Researcher: The target is a glutathione peroxidase from Comamonadaceae: MTNTTERPALPDHLSIDPRSPHHVAAVFEHDIGIRFNDKERMDVEEYCVSEGWIKVPAGKTVDRKGKPLLIKLKGKVEAFYR

The starting nanobody, numbered sequentially along its chain: QVQLQESGGGLVQAGGSLRLSCAASGSLSNILEMGWYRQAPGKQRELVAAIDRYGDLLYANSVKGRFTISRDNAANTVYLQMNSLKPEDTAVYYCNVLKRIGGLTLKNYWGQGTQVTVSS

Modeller: All structures and binding changes here are computed by a structure prediction model, not measured.

Researcher: The first step swaps Leu104Met and Lys107Arg in the nanobody's CDR3. Leu104 lies against target Ile16, Phe28, Ile32, Ile34 and Tyr47, while Lys107 has no lasting contact.

Modeller: The pair is predicted to improve binding and becomes the incumbent. Met104 additionally reaches target Leu14, Ser15 and Val44 and pairs backbones with Ile32. Arg107 forms a salt bridge with target Asp31, though binder Thr105 and Leu106 lose hydrogen bonds. Either swap could be responsible.

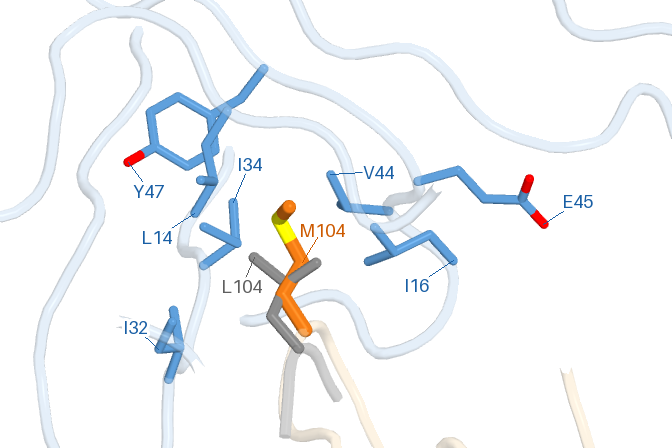
Leu104Met amid target Ile16, Ile32, Ile34 and Tyr47, with the old side chain gray, the new one orange and the target blue. Each close-up shows one of several predicted models, with close polar atoms joined by dashes; the text counts only contacts that most of the models share.

Researcher: What about Arg100Lys in CDR3? The arginine touches target Ile16, hydrogen-bonds to the Met42 and Val44 backbones, and forms a salt bridge with Glu45.

Modeller: Predicted binding is improved, so Lys100 stays. It retains only the Ile16 contact and the Met42 bond, which leaves the gain unexplained.

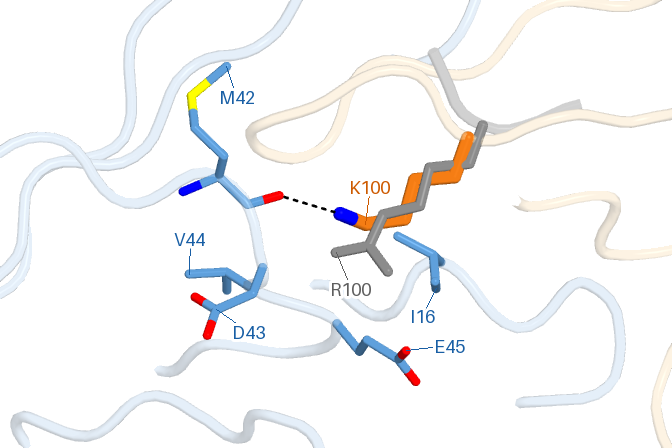
Arg100Lys near target Ile16, Met42, Val44 and Glu45.

Researcher: And reverting with Met104Leu? The methionine occupies the largely hydrophobic patch around target Ile16, Ile32 and Tyr47.

Modeller: That is expected to hurt badly, and the incumbent stands. Leucine picks up target Glu45 but loses Leu14, Ser15, Phe28 and Val44. Methionine's longer, unbranched chain probably fits the patch better.

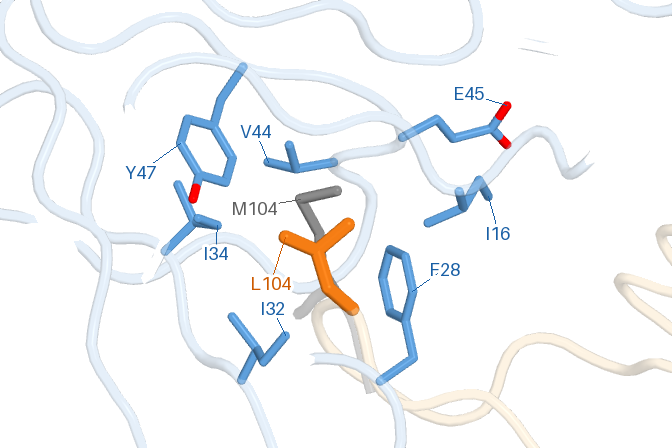
Met104Leu among target Ile16, Phe28, Ile32 and Tyr47.

Researcher: Next are Gly102Asp and Met104Ile in CDR3. Gly102 only grazes target Ile32 and Met42, and Met104 sits in that same patch.

Modeller: Together they are predicted to be strongly deleterious, so both are dropped. Asp102 rests on target Met42. Ile104 still touches much of the patch, trading Ser15 and Phe28 for Glu45 and Glu46. Its branched shape may fit poorly, but the aspartate could share the blame.

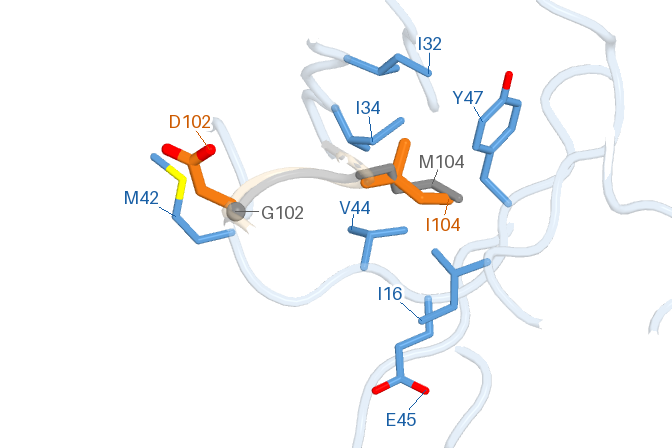
Met104Ile and Gly102Asp near target Ile32, Met42 and Tyr47.

Researcher: How about Tyr54Gly in CDR2, with Met104Leu and Arg107Lys? Tyr54 leans on target Lys67 and Pro68, Met104 fills its patch, and Arg107 pairs with target Asp31.

Modeller: This variant is less likely to bind, by the model, and is set aside. Gly54 gives up the ring's packing, Leu104 covers less of the patch, and Lys107 loses the salt bridge. The contacts don't show why the drop is milder than with Met104Leu alone.

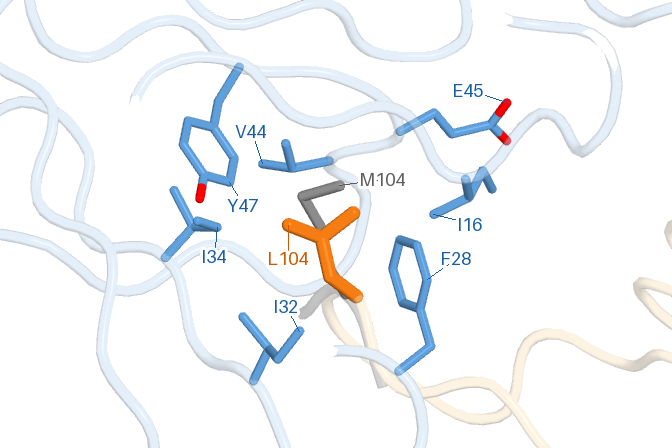
Met104Leu beside target Ile16, Ile32, Ile34 and Tyr47.

Researcher: Now Leu32Phe in CDR1 and Leu98Ile in CDR3. These leucines contact target Ile16 and Pro18, respectively.

Modeller: Predicted binding is sharply reduced, and neither is kept. Phe32 touches both target residues, but Ile98 leaves Pro18. Binder Glu33, Asp52 and Asp56 also lose contacts with target Arg19, suggesting that one or both swaps unsettle this loop's seating.

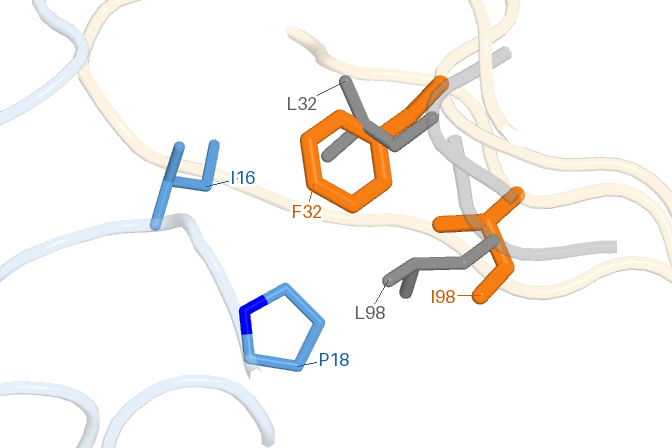
Leu32Phe and Leu98Ile beside target Ile16 and Pro18.

Researcher: What of Gly102Ser and Leu106Ala in CDR3? Gly102 brushes target Ile32 and Met42, while Leu106 nestles against target Ile16 and Phe28.

Modeller: They are predicted to impair binding severely, so the incumbent remains. Ser102 makes the same faint contacts, and Ala106 no longer reaches Phe28. Lost hydrophobic packing is a plausible cause, though the swaps aren't separated.

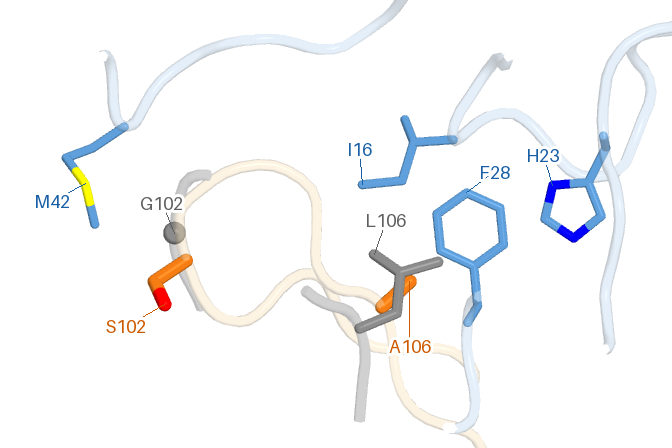
Leu106Ala and Gly102Ser near target Ile16, Phe28 and Met42.

Researcher: And Leu98His alone, at the residue resting on target Pro18?

Modeller: The model makes it far less likely to bind, so Leu98 stays. Histidine finds no stable contact, and the same Arg19 interactions vanish as in the Ile98 variant. Leucine's shape probably suits the proline ring and helps position the neighbouring target arginine.

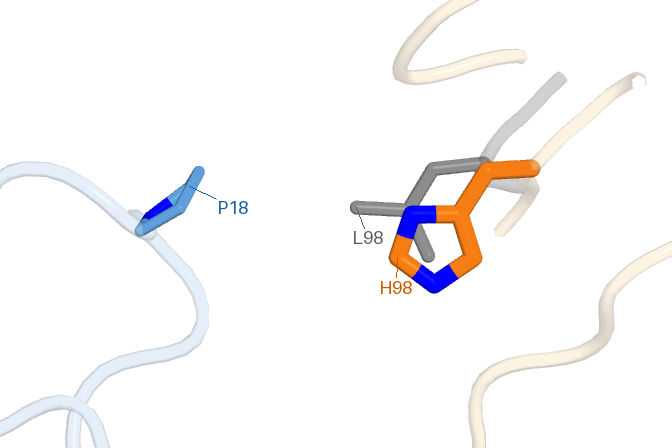
Leu98His beside target Pro18.

Researcher: Then Lys100Leu? The lysine lies along target Ile16 and hydrogen-bonds to the Met42 backbone.

Modeller: It is expected to hurt greatly and is discarded. Leucine touches target Ile16 and Asp43 but cannot make that side-chain bond, and contacts with target Arg19 fall away too. A long, positive side chain probably suits these backbone carbonyls and nearby acids.

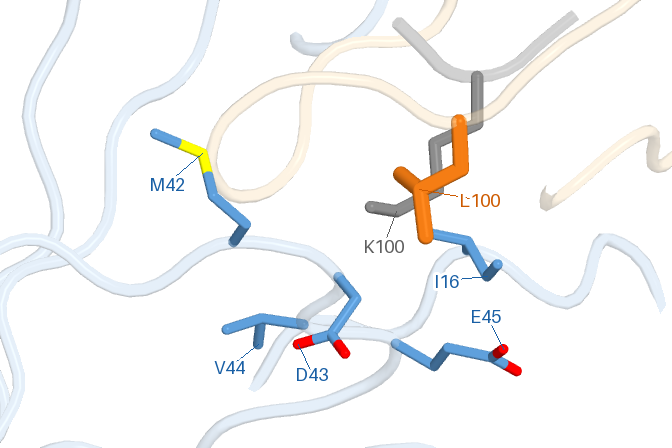
Lys100Leu near target Ile16, Met42 and Asp43.

Researcher: Next is Thr105Val in CDR3. The threonine sits against target Asp31 and hydrogen-bonds to the Ile32 backbone.

Modeller: The swap is predicted to be neutral, and the incumbent keeps Thr105. Valine, similar in shape, preserves the Asp31 contact without the bond, so the hydroxyl appears dispensable.

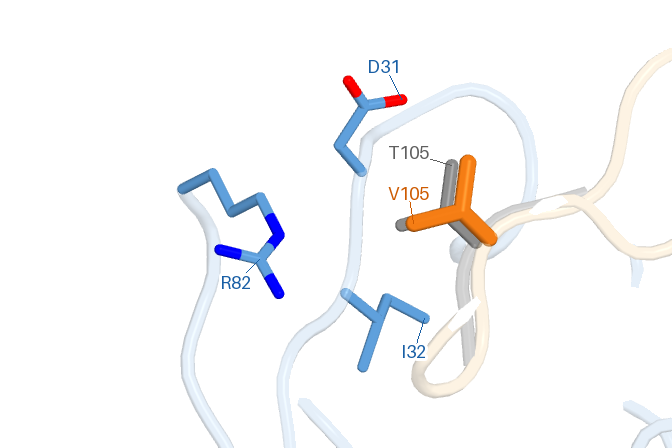
Thr105Val beside target Asp31 and Ile32.

Researcher: What about Leu57Pro in CDR2, where leucine only skims target Arg19?

Modeller: It is expected to help and joins the incumbent. Proline makes equally little contact, so the interface offers no explanation. It might stiffen the backbone in a useful shape.

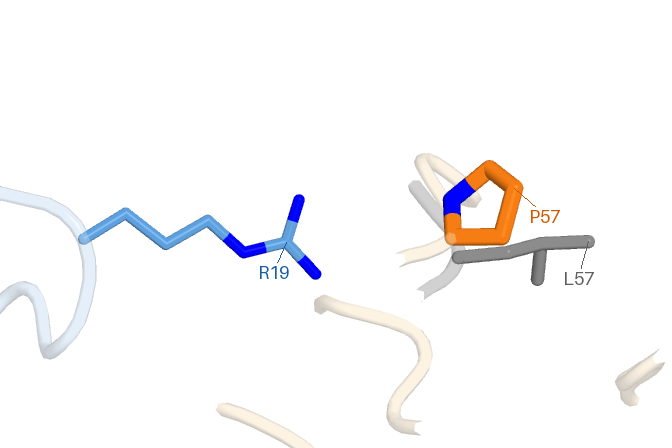
Leu57Pro near target Arg19.

Researcher: Now Glu33Phe in CDR1, with Ala50Glu and Asp56Gln in CDR2. Glu33 forms a salt bridge with target Arg19, which Ala50 hardly reaches. Asp56 makes a backbone hydrogen bond with Arg19 and a salt bridge with target Lys67.

Modeller: Predicted binding is reduced, and none is retained. Phe33 lies against target Pro18 and Arg19, Glu50 takes over the Arg19 salt bridge, and Gln56 keeps the backbone bond but loses Lys67. The relocated charge may not make up for the original pairings.

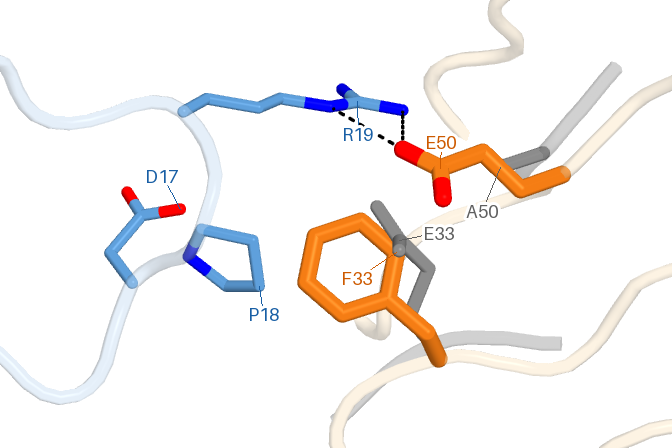
Glu33Phe and Ala50Glu near target Asp17, Pro18 and Arg19.

Researcher: How about Asp52Asn in CDR2, plus Ile101Leu and Gly102Glu in CDR3? Asp52 contacts target Arg19 and pairs with its charge. Ile101 has no regular partner, and Gly102 grazes target Ile32 and Met42.

Modeller: The combination is predicted to be beneficial and becomes the incumbent. Asn52 stays against Arg19 without the salt bridge, Leu101 brushes Met42, and Glu102 settles onto it. Binder Glu33 gains target Pro18, despite nearing the like-charged Asp17, while Met104 loses target Phe28. Added packing may explain the gain, but no single swap can be credited.

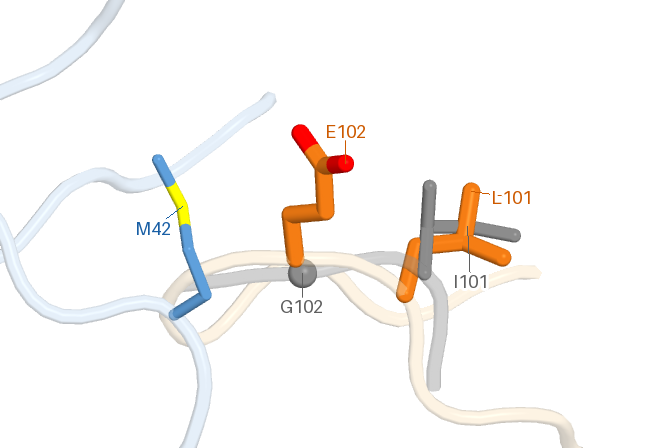
Gly102Glu and Ile101Leu beside target Met42.

Researcher: And Thr105Arg? The threonine still touches target Asp31 and bonds to the Ile32 backbone.

Modeller: It is predicted to impair binding, so it is left out. Arginine gains a salt bridge with Asp31 and loses the Ile32 bond. Since valine was tolerated without that bond, size or shape is the likelier problem.

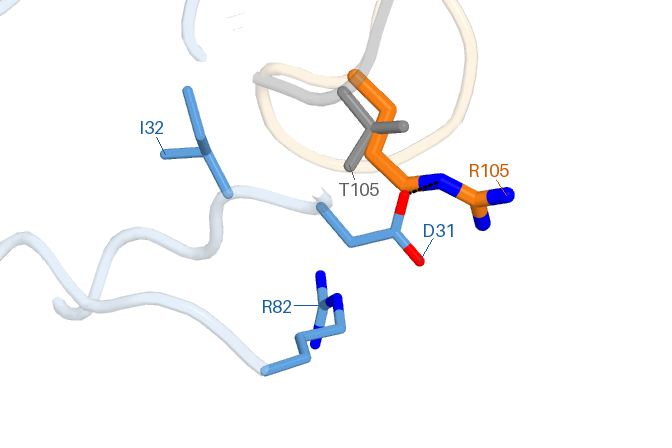
Thr105Arg near target Asp31, Ile32 and Arg82.

Researcher: What about Thr105Asn, replacing that threonine beside target Asp31 and Ile32?

Modeller: This is expected to hurt, and Thr105 remains. Asparagine preserves both interactions, but binder Arg107 loses its salt bridge with Asp31. The position seems to prefer a compact side chain branched at the beta carbon, like threonine or valine.

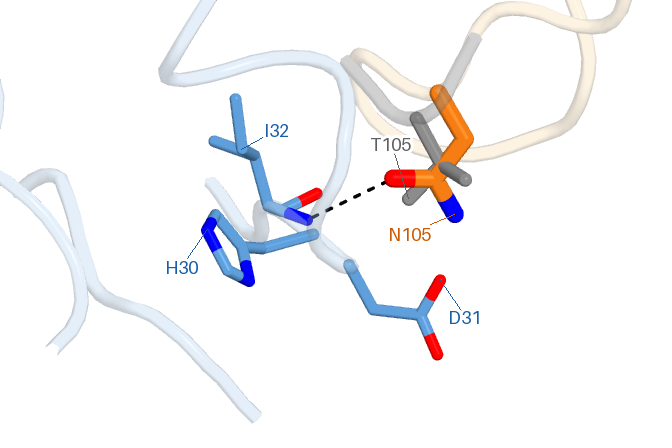
Thr105Asn near target His30, Asp31 and Ile32.

Researcher: Then Pro57Gln and Leu58Gln in CDR2? Both residues lie at the fringe of target Arg19.

Modeller: The pair is predicted to be deleterious and isn't adopted. The glutamines remain peripheral, while binder Glu33 moves away from target Asp17 and Pro18. Losing proline's rigidity could matter, though the contacts don't settle it.

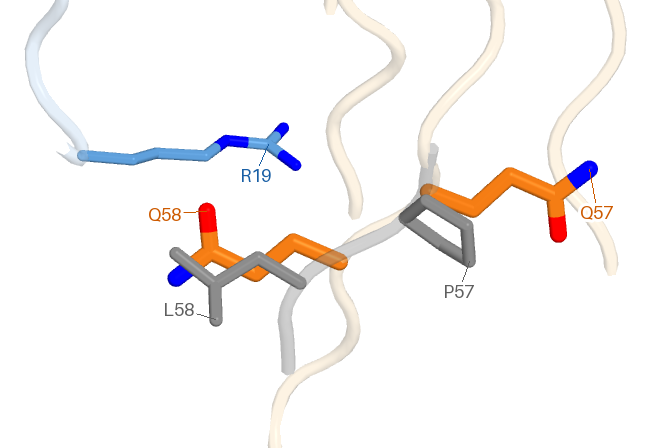
Leu58Gln and Pro57Gln near target Arg19.

Researcher: And Asn52Tyr with Tyr54Trp in CDR2? Asn52 rests on target Arg19, and Tyr54 on target Lys67 and Pro68.

Modeller: By the model, this is less likely to bind, and the incumbent holds. Trp54 keeps the same partners, but Tyr52 shifts to target Asp17 and Pro18, and binder Glu33 loses Pro18. Crowding is possible, and either ring could contribute.

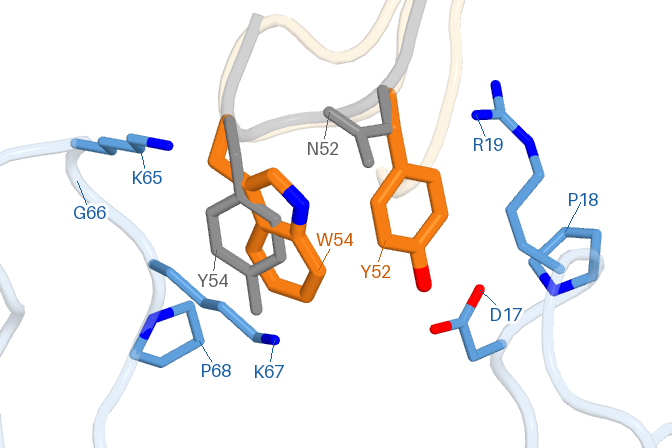
Tyr54Trp and Asn52Tyr near target Asp17, Pro18, Arg19, Lys67 and Pro68.

Researcher: Which design comes out best overall?

Modeller: The one carrying Asp52Asn, Leu57Pro, Arg100Lys, Ile101Leu, Gly102Glu, Leu104Met and Lys107Arg. Its predicted binding is greatly improved over the start, and its modelled interface is confident: QVQLQESGGGLVQAGGSLRLSCAASGSLSNILEMGWYRQAPGKQRELVAAINRYGDPLYANSVKGRFTISRDNAANTVYLQMNSLKPEDTAVYYCNVLKKLEGMTLRNYWGQGTQVTVSS

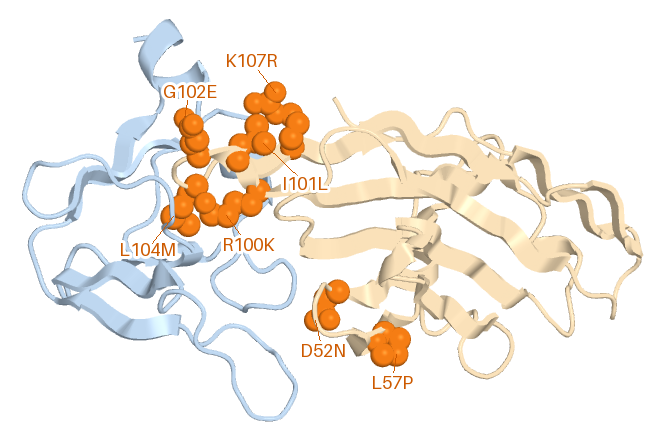
The final complex, with the target pale blue, the binder pale orange and side chains differing from the start as orange spheres.

Researcher: So what does this target want from a binder?

Modeller: The predictions favor a CDR3 that covers the hydrophobic patch around target Ile16, Ile32, Ile34 and Tyr47, with flexible methionine at binder position 104 and leucine at 106 reaching target Phe28. They also favor Leu98 against target Pro18, Lys100 bonding to the target Met42 backbone, threonine or valine at 105, and proline at 57.

The best design also pairs Glu33, Arg53 and Arg107 with target Arg19, Glu45 and Asp31, respectively, sets Tyr54 against target Lys67 and Pro68, and rests Glu102 on target Met42, though none of these is tested alone.

The model argues against branched residues at 104, histidine at 98, leucine at 100, and arginine or asparagine at 105. Shrinking 106 and putting isoleucine at 98 are suspect too. Extra salt bridges are no sure gain here, and the predictions appear to reward side-chain fit more reliably.